The target is the bacterial large ribosomal subunit protein bL21: MYAVAEIAGMQTQVSEGLRLRVPLLKGEAGAKVQFDKVLAIVDGADIRYGTPLLEGVSVEATIVLHGKGRKVICFKKKRRKGFVLKKGHRQNYTVLSVDKISA

The starting antibody Fv, numbered sequentially along each chain, is: VH: QVQLVQSGGEVKKPGASVKVSCKASGYSFTDHFISWVRQAPGQGLEWMGWIYAKKDKTNYEQKFQGRVTMTTDTSTGTAYMELRSLTSDDTAVYYCARNAKFQDDPDGPEGMDVWGQGTTVTVSS VL: DIQLTQSPDSLAVSLGERATINCKSSQSLFNRKNDFNNLAWYQQKPGQPPKLLIYWASVRHSGVPDRFSGSGSGTDFTLTISSLQAEDVAVYYCQQYYSDPSTFGGGTKVDIK

Predicted structure:
Amino acid sequence: MYAVAEIAGMQTQVSEGLRLRVPLLKGEAGAKVQFDKVLAIVDGADIRYGTPLLEGVSVEATIVLHGKGRKVICFKKKRRKGFVLKKGHRQNYTVLSVDKISA
Amino acid sequence: QVQLVQSGGEVKKPGASVKVSCKASGYSFTDHFISWVRQAPGQGLEWMGWIYAKKDKTNYEQKFQGRVTMTTDTSTGTAYMELRSLTSDDTAVYYCARNAKFQDDPDGPEGMDVWGQGTTVTVSS
Amino acid sequence: DIQLTQSPDSLAVSLGERATINCKSSQSLFNRKNDFNNLAWYQQKPGQPPKLLIYWASVRHSGVPDRFSGSGSGTDFTLTISSLQAEDVAVYYCQQYYSDPSTFGGGTKVDIK
């Protein structure tokens, strides 16, 4: 069984016991968080879709840590030939541990 | 709650086989690796291998290759470890353990976050 | 195969004092795919299975008291018990899950002085 929930503005597939990286969330390591915006529950062949959200369904998780992703070099090719702009960018993330999906 | 409940202790003669069961409950059985670890009396922990039911894969420590078979029954959520051609050196407590899962498509098993109670296997003549 | 060497083999510490256990790996345990060190710490009390304390070298598992902390990177790792309690008398093992075969350290027995 897994749920599709909105986490940090993104549709995210989660299951109980999963640790995963998501976009940075507010909160300290060890804090409990709850996500009530659940779009779907998939349990084998049984699929429950929200319109757009399922009522009475939530995902409970714990913040494990926050981190910085690998530096990504962005190339901008604008205006003239031979011009290359290199820009370093790091995406901050949160690692969650999914405790329970209340369906 | 997540639980692993193992079969009872066994006494075997040299040359026999043993099959230990590990009944899992409280989680999606196929989504996690199950590792097997043994501990001889007064000794440390020894990794034997893992099974991953989702991909129908196993990996065994070379020492046990050819003597061990790990299987699952996904309908009951049960893992099995069979060790053949037993010697007195195989006298140990045998543990099953669930490996933690990181992301949906893991490269391999993570640390062992839930352990069975252990199954004592005694090999004596 | 990756060898893990724990030190000391045994340690006696007064109640409320700090216990420090070292684990040295023959190879780096840093996983470049996820930027974590694939090292765990376990506690094992007599007659009980091991219990996960720390994973990714430094992350406390759910329900583990704050006095347990892990540190280190690459090849050198440390488990610290900041204020030893009576219930902390146990054998402690490090484990690498960086590559198969997974391996354990030899264990460190912690007793009250």
């Amino acid at each position: 069984m897994y749920a599709v929930a909105e986490i940090a503005g993104m549709q995210t597939q989660v299951s109980e016991g999963l640790r995963l990286r998501v976009p940075l969330l507010k909160g300290e390591a060890g804090a409990k968080v709850q996500f009530d915006k659940v779009l779907a529950i998939v349990d084998g062949a049984d699929i429950r879709y929200g319109t757009p959200l399922l009522e009475g369904v939530s995902v409970e998780a714990t913040i494990v840590l926050h981190g910085k992703g690998r530096k990504v070099i962005c190339f901008k090719k604008k205006r003239r030939k031979g011009f290359v702009l290199k820009k370093g960018h790091r995406q901050n993330y949160t690692v969650l541990s999914v405790d329970k999906i209340s369906a | 709650q997540v639980q692993l409940v193992q079969s009872g202790g066994e006494v075997k003669k040299p040359g026999a086989s043993v099959k230990v069961s590990c009944k899992a409950s409280g989680y999606s059985f196929t989504d996690h690796f199950i590792s097997w670890v043994r501990q001889a009396p007064g000794q440390g922990l020894e990794w034997m291998g893992w099974i991953y039911a989702k991909k129908d894969k196993t990996n065994y420590e070379q020492k046990f290759q050819g003597r061990v078979t790990m299987t699952t029954d996904t309908s009951t959520g049960t893992a099995y470890m069979e060790l053949r051609s037993l010697t007195s050196d195989d006298t140990a407590v045998y543990y099953c353990a669930r490996n933690a899962k990181f992301q949906d498509d893991p490269d391999g098993p993570e640390g062992m976050d839930v352990w069975g109670q252990g199954t004592t296997v005694t090999v004596s003549s | 195969d990756i060898q893990l060497t724990q030190s000391p083999d045994s340690l006696a510490v007064s109640l409320g004092e700090r216990a420090t256990i070292n684990c040295k790996s023959s190879q780096s345990l840093f996983n470049r795919k996820n930027d974590f060190n694939n090292l765990a710490w376990y506690q094992q009390k007599p007659g009980q299975p091991p219990k996960l304390l720390i994973y990714w070298a430094s992350v406390r598992h759910s329900g583990v008291p704050d006095r347990f902390s892990g540190s280190g990177s690459g090849t050198d790792f440390t488990l610290t018990i900041s204020s030893l309690q009576a219930e902390d008398v146990a054998v402690y093992y490090c484990q690498q899950y960086y590559s198969d075969p997974s391996t354990f350290g030899g264990g460190t027995k912690v007793d009250i002085k």

All structures and changes in binding described here are computed predictions, not measurements.

In the VH D104→G/VL Y55→L variant, the predicted interaction with the target is greatly weakened. In the starting design, VH D104 in CDR-H3 only grazes target Q13 and L18, while the framework residue VL Y55 lies against target R19. The variant cannot be placed reliably on the target. Losing an aromatic surface beside the arginine may be costly, as may a more flexible loop, but the two effects cannot be separated.

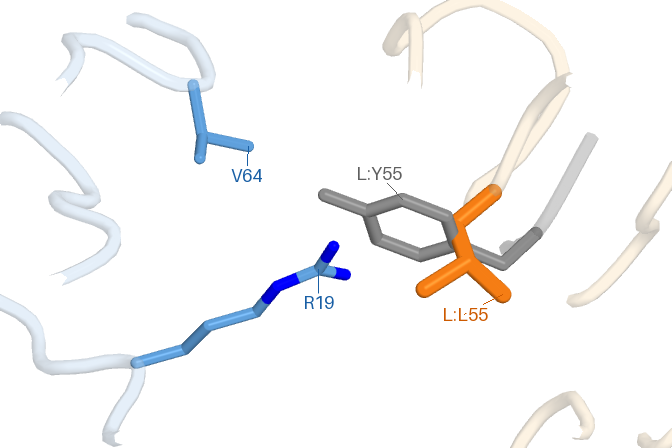
VL Y55→L near target R19 and V64, with the old side chain gray, the new one orange and target residues blue. Each close-up shows one of several predicted models, with close polar atoms joined by dashes; some don't hold up in repeat predictions, and the text doesn't count them.

Modelled engagement of the target by the VH D104→V/VL Y55→E variant wanes sharply. Again no dependable binding mode emerges. Glutamate could in principle pair with target R19, but alongside the valine mutation, opposite charge does not appear to make up for the tyrosine's packing.

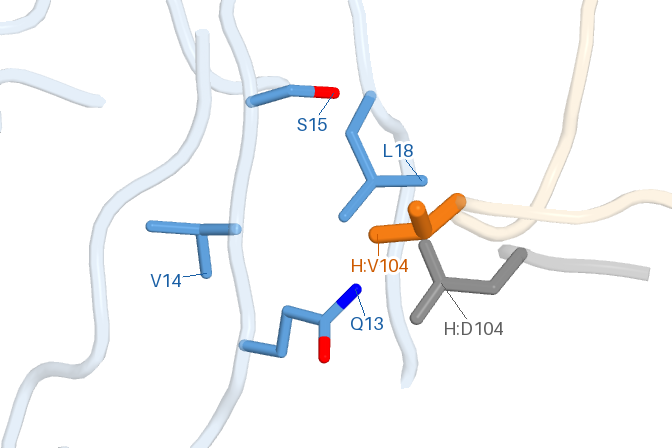
VH D104→V near target Q13, V14, S15 and L18.

For VL Y55→R, the prediction is a large regression from the working design, still the starting sequence. The variant's position on the target is uncertain, but this single mutation shows that the site matters. Arginine removes the ring and would bring positive charge beside target R19, and either could account for the loss.

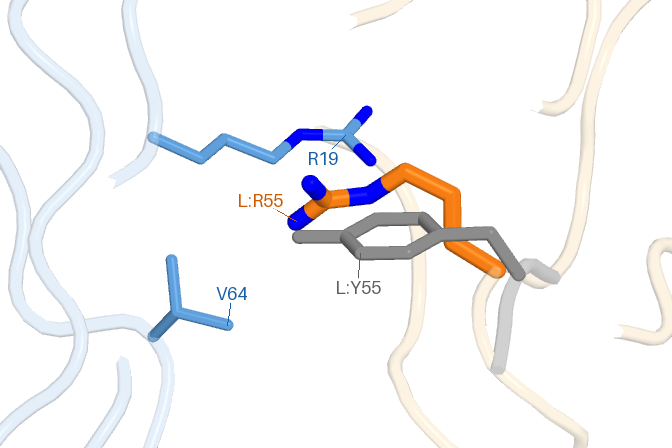
VL Y55→R, overlaid on the earlier design's pose, near target R19 and V64.

The VH F102→Q mutation greatly reduces predicted affinity for the target. This CDR-H3 phenylalanine rests on target strand residues R19, L20 and R21, and its neighbours VH K101 and Q103 form backbone hydrogen bonds with R19. Glutamine yields no convincing complex, perhaps because a flexible polar side chain cannot cover the strand as the ring does.

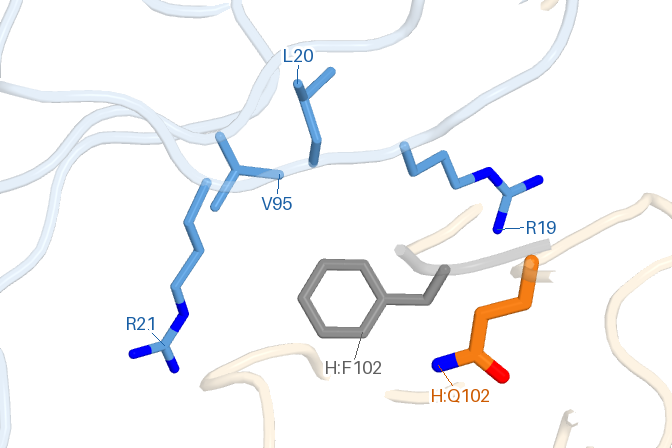
VH F102→Q near target R19, L20, R21 and V95.

In the VL N34→T/VL D100→T variant, the computed interaction with the target is strengthened. VL T34 in CDR-L1 keeps the asparagine's backbone hydrogen bond to target R21, and VL position 100 in CDR-L3 has no lasting target contact before or after. The contacts therefore do not explain the gain, and neither mutation can be credited alone. Both enter the working design.

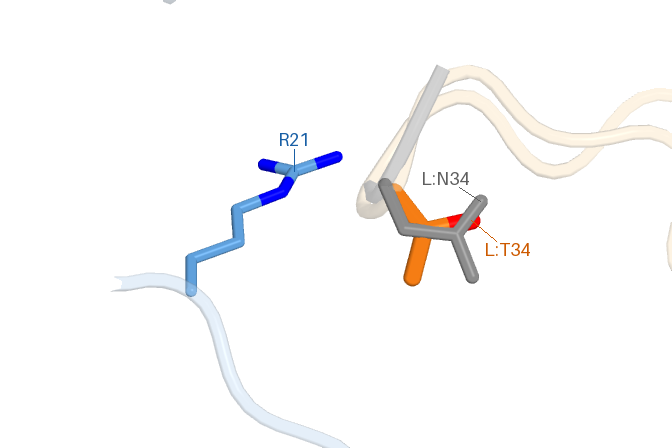
VL N34→T beside target R21.

Predicted engagement by the VH F102→Y/VL Y55→R variant falls steeply. Both original rings touch target R19, and the altered binder has no well-defined placement. Since VL Y55→R was already damaging alone, the result says little about the hydroxyl added at VH position 102.

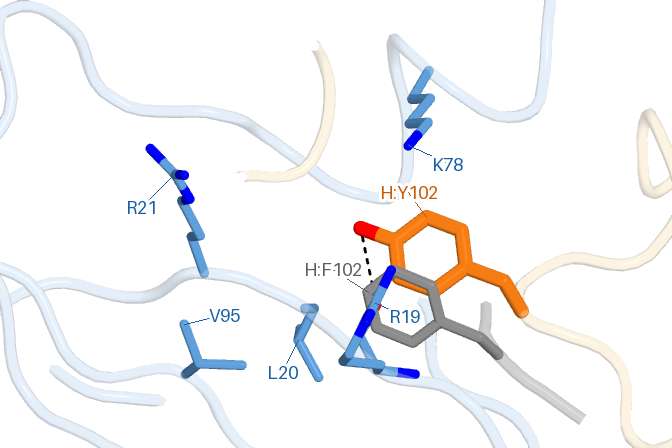
VH F102→Y near target R19, L20, R21, K78 and V95.

For VH Q103→K, the prediction is a large improvement on the working design. The glutamine contacts target L20 and pairs its backbone with that of R19. Lysine retains these interactions, adds packing against target L18 and donates a hydrogen bond to the backbone of Q13. Elsewhere, VL D35 comes to rest against target R70. Lysine probably suits the site because its long aliphatic stem can lie along the leucines while its amine reaches a backbone carbonyl. The mutation is carried forward.

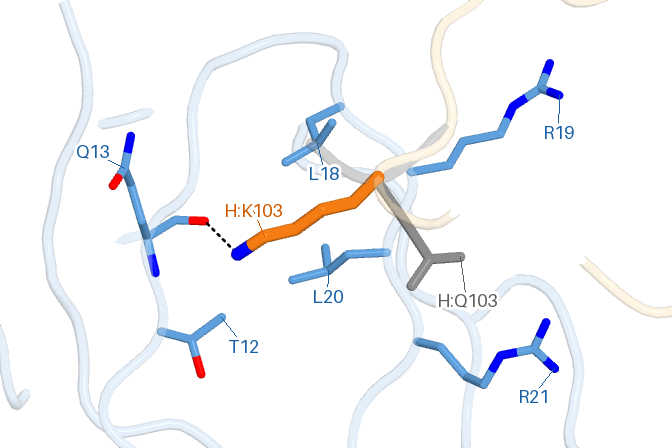
VH Q103→K among target Q13, L18, R19 and L20.

The VH F102→W mutation strongly reduces expected affinity for the target. The phenylalanine's packing along target R19 to R21 gives way to a complex too uncertain to interpret. As both glutamine and tryptophan fare poorly, the site seems to need a particular size and shape, with aromatic character alone being insufficient.

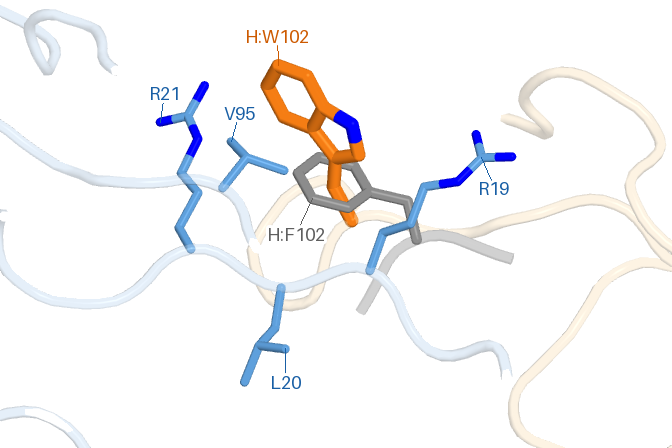
VH F102→W near target R19, L20, R21 and V95.

In the VH D104→E variant, the modelled interaction with the target is essentially preserved. In the current working design, VH D104 forms a salt bridge with target R21. Glutamate keeps the bridge and adds packing against the same arginine, suggesting that the shared charge matters more than the extra length. The mutation is not adopted from this variant.

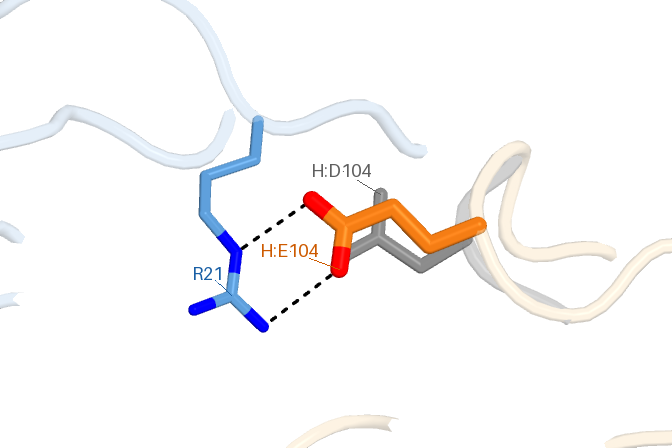
VH D104→E beside target R21.

Computed engagement by the VH K103→H/VL F36→L variant drops markedly. Beforehand, the lysine reaches target Q13, L18 and L20, and VL F36 in CDR-L1 sits against target L65. Afterwards, no contacts can be assigned with confidence. Histidine lacks lysine's reach and leucine offers less surface than phenylalanine, so either could contribute.

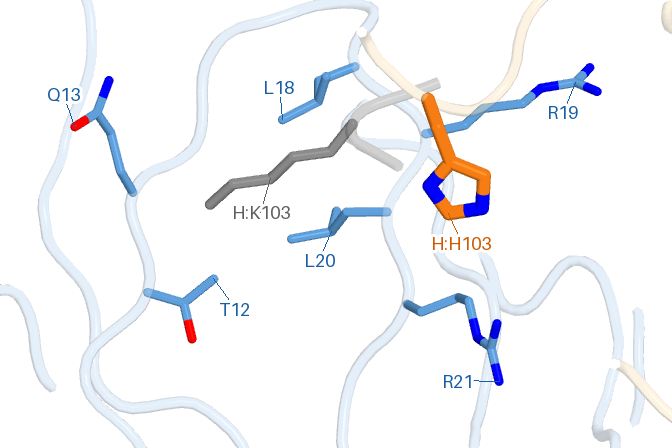
VH K103→H among target Q13, L18, R19 and L20.

For VH D31→S/VL Y55→S, the prediction is a regression from the working design. VH position 31 in CDR-H1 loses its marginal contact with target S15. VL S55 hydrogen-bonds to target R19 in place of the tyrosine's packing, and a salt bridge between VH E110 and R19 disappears. The new bond may be poor compensation for these losses, although the VH mutation could share responsibility.

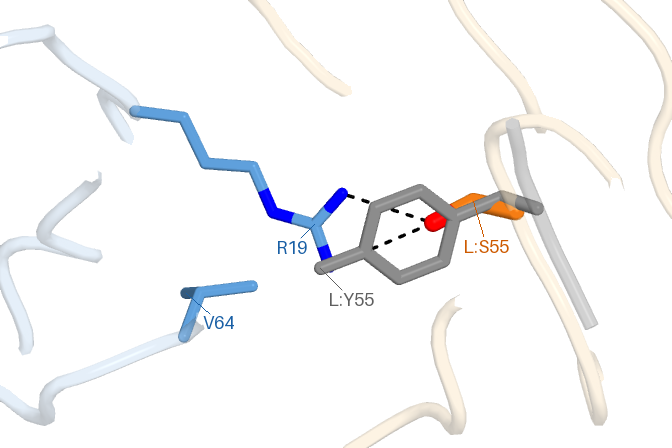
VL Y55→S near target R19 and V64.

The VH D31→N mutation is roughly neutral with respect to predicted affinity. Asparagine brushes target S15 just as aspartate does, which suggests that the charge at this peripheral position contributes little. The working design keeps the aspartate.

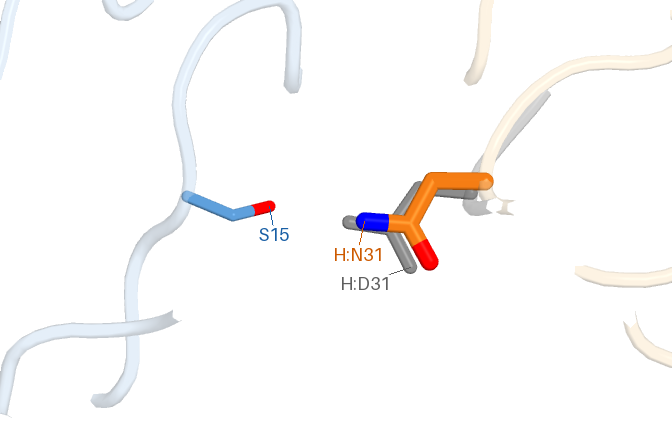
VH D31→N beside target S15.

In the VL Y55→W/VL V59→T variant, the predicted interaction is severely weakened. VL V59 in CDR-L2 lies at the edge of target V64 and L65, and threonine would introduce polarity beside this hydrophobic patch. Tryptophan may also fit against target R19 less well than tyrosine. Without a trustworthy model of the complex, both explanations remain tentative.

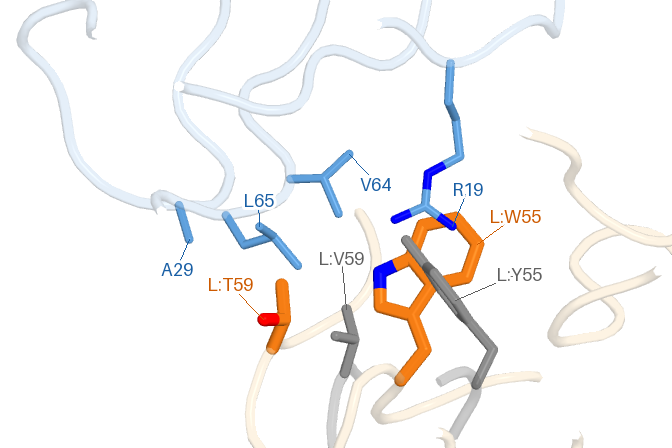
VL Y55→W/VL V59→T near target R19, A29, V64 and L65.

Modelled engagement by the VH D104→E/VH G111→E variant intensifies. VH E104 again keeps the salt bridge to target R21 and lies against it. VH G111 in CDR-H3 has no stable target contact, whereas the glutamate replacing it forms a salt bridge with R19, alongside that of VH E110. The gain comes despite lost packing of VH H32 on target G17 and of VH F102 on R21. Because VH D104→E alone was neutral, the new bridge is the likely source, though it may depend on the pairing of mutations. Both join the working design.

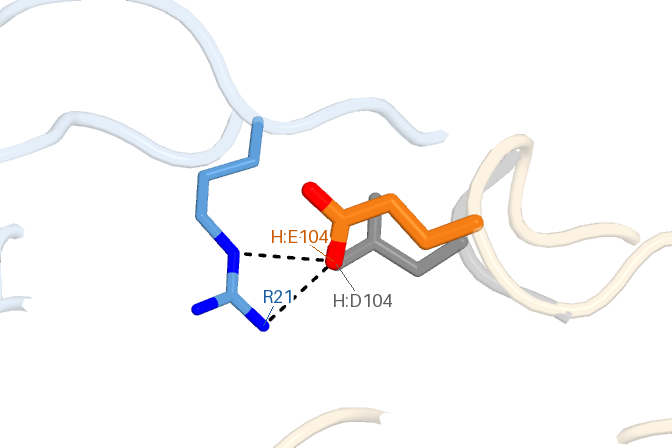
VH D104→E next to target R21.

For VL T34→Q/VL F36→Y, the prediction is a step back from the working design. VL Q34 keeps the backbone hydrogen bond to target R21 and gains further hydrogen bonding to it, but VL Y36 loses the phenylalanine's contact with target L65. VH F102 regains its packing on R21, while VH E104 exchanges its salt bridge for a hydrogen bond to the R21 backbone. The lost hydrophobic contact and charge pair plausibly outweigh the additions, with neither mutation isolated as the cause.

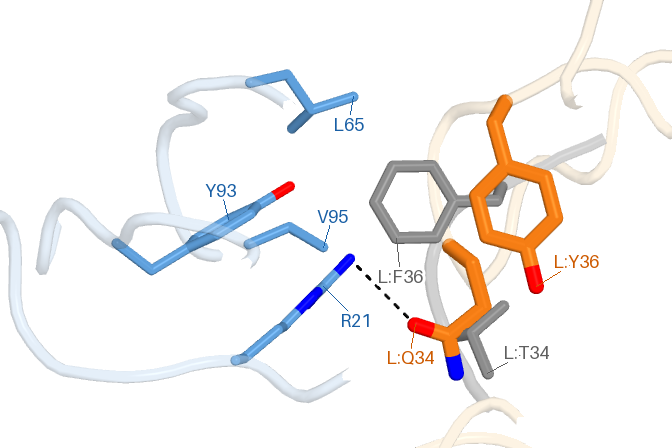
VL T34→Q/VL F36→Y near target R21, L65, Y93 and V95.

The VH E110→W/VL Y55→V mutations greatly reduce predicted affinity. VH W110 gives up the salt bridge with target R19 and finds no consistent contact, while the short VL V55 scarcely reaches the arginine that tyrosine lay against. Withdrawing both charge pairing and packing from R19 probably explains the loss, and neither mutation is kept.

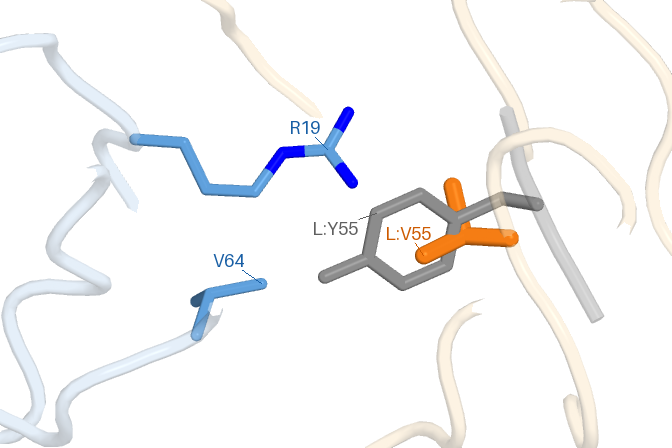
VL Y55→V near target R19 and V64.

The best design overall carries VH Q103→K/D104→E/G111→E and VL N34→T/D100→T. Its interface is modelled with confidence, and it is predicted to bind far better than the starting design: VH: QVQLVQSGGEVKKPGASVKVSCKASGYSFTDHFISWVRQAPGQGLEWMGWIYAKKDKTNYEQKFQGRVTMTTDTSTGTAYMELRSLTSDDTAVYYCARNAKFKEDPDGPEEMDVWGQGTTVTVSS VL: DIQLTQSPDSLAVSLGERATINCKSSQSLFNRKTDFNNLAWYQQKPGQPPKLLIYWASVRHSGVPDRFSGSGSGTDFTLTISSLQAEDVAVYYCQQYYSTPSTFGGGTKVDIK

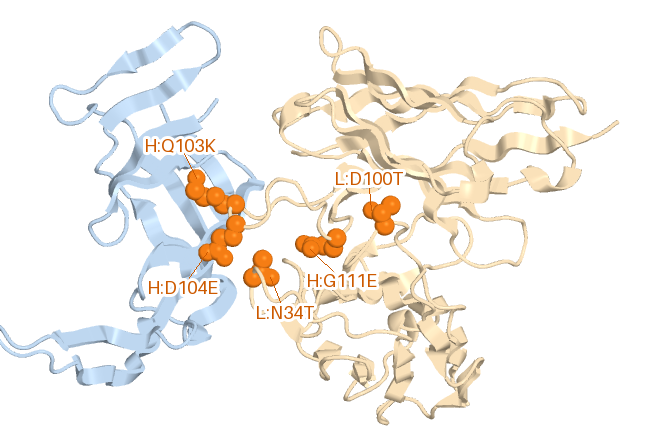
The final complex, with the target pale blue, the binder pale orange and side chains that differ from the start as orange spheres.

The predictions favor a binder whose CDR-H3 runs along the target strand from L18 to R21, with the backbones of VH K101 and K103 hydrogen-bonded to that of R19. They favor phenylalanine at VH 102 to cover the strand, and lysine at VH 103 to lie along target L18 and L20 and reach the Q13 backbone. Acidic side chains suit the target's arginines: glutamates at VH 110 and 111 for R19, and aspartate or glutamate at VH 104 for R21. VL supplies aromatic packing, with Y55 against target R19, F36 against L65, and W56, which was never varied, against R19, L65 and V95.

The predictions disfavor glutamine or tryptophan at VH 102 and positive charge at VL 55. Every variant lacking that tyrosine fares worse, although most also carry another mutation. They likewise argue against trading aromatic packing or salt bridges for added hydrogen bonds.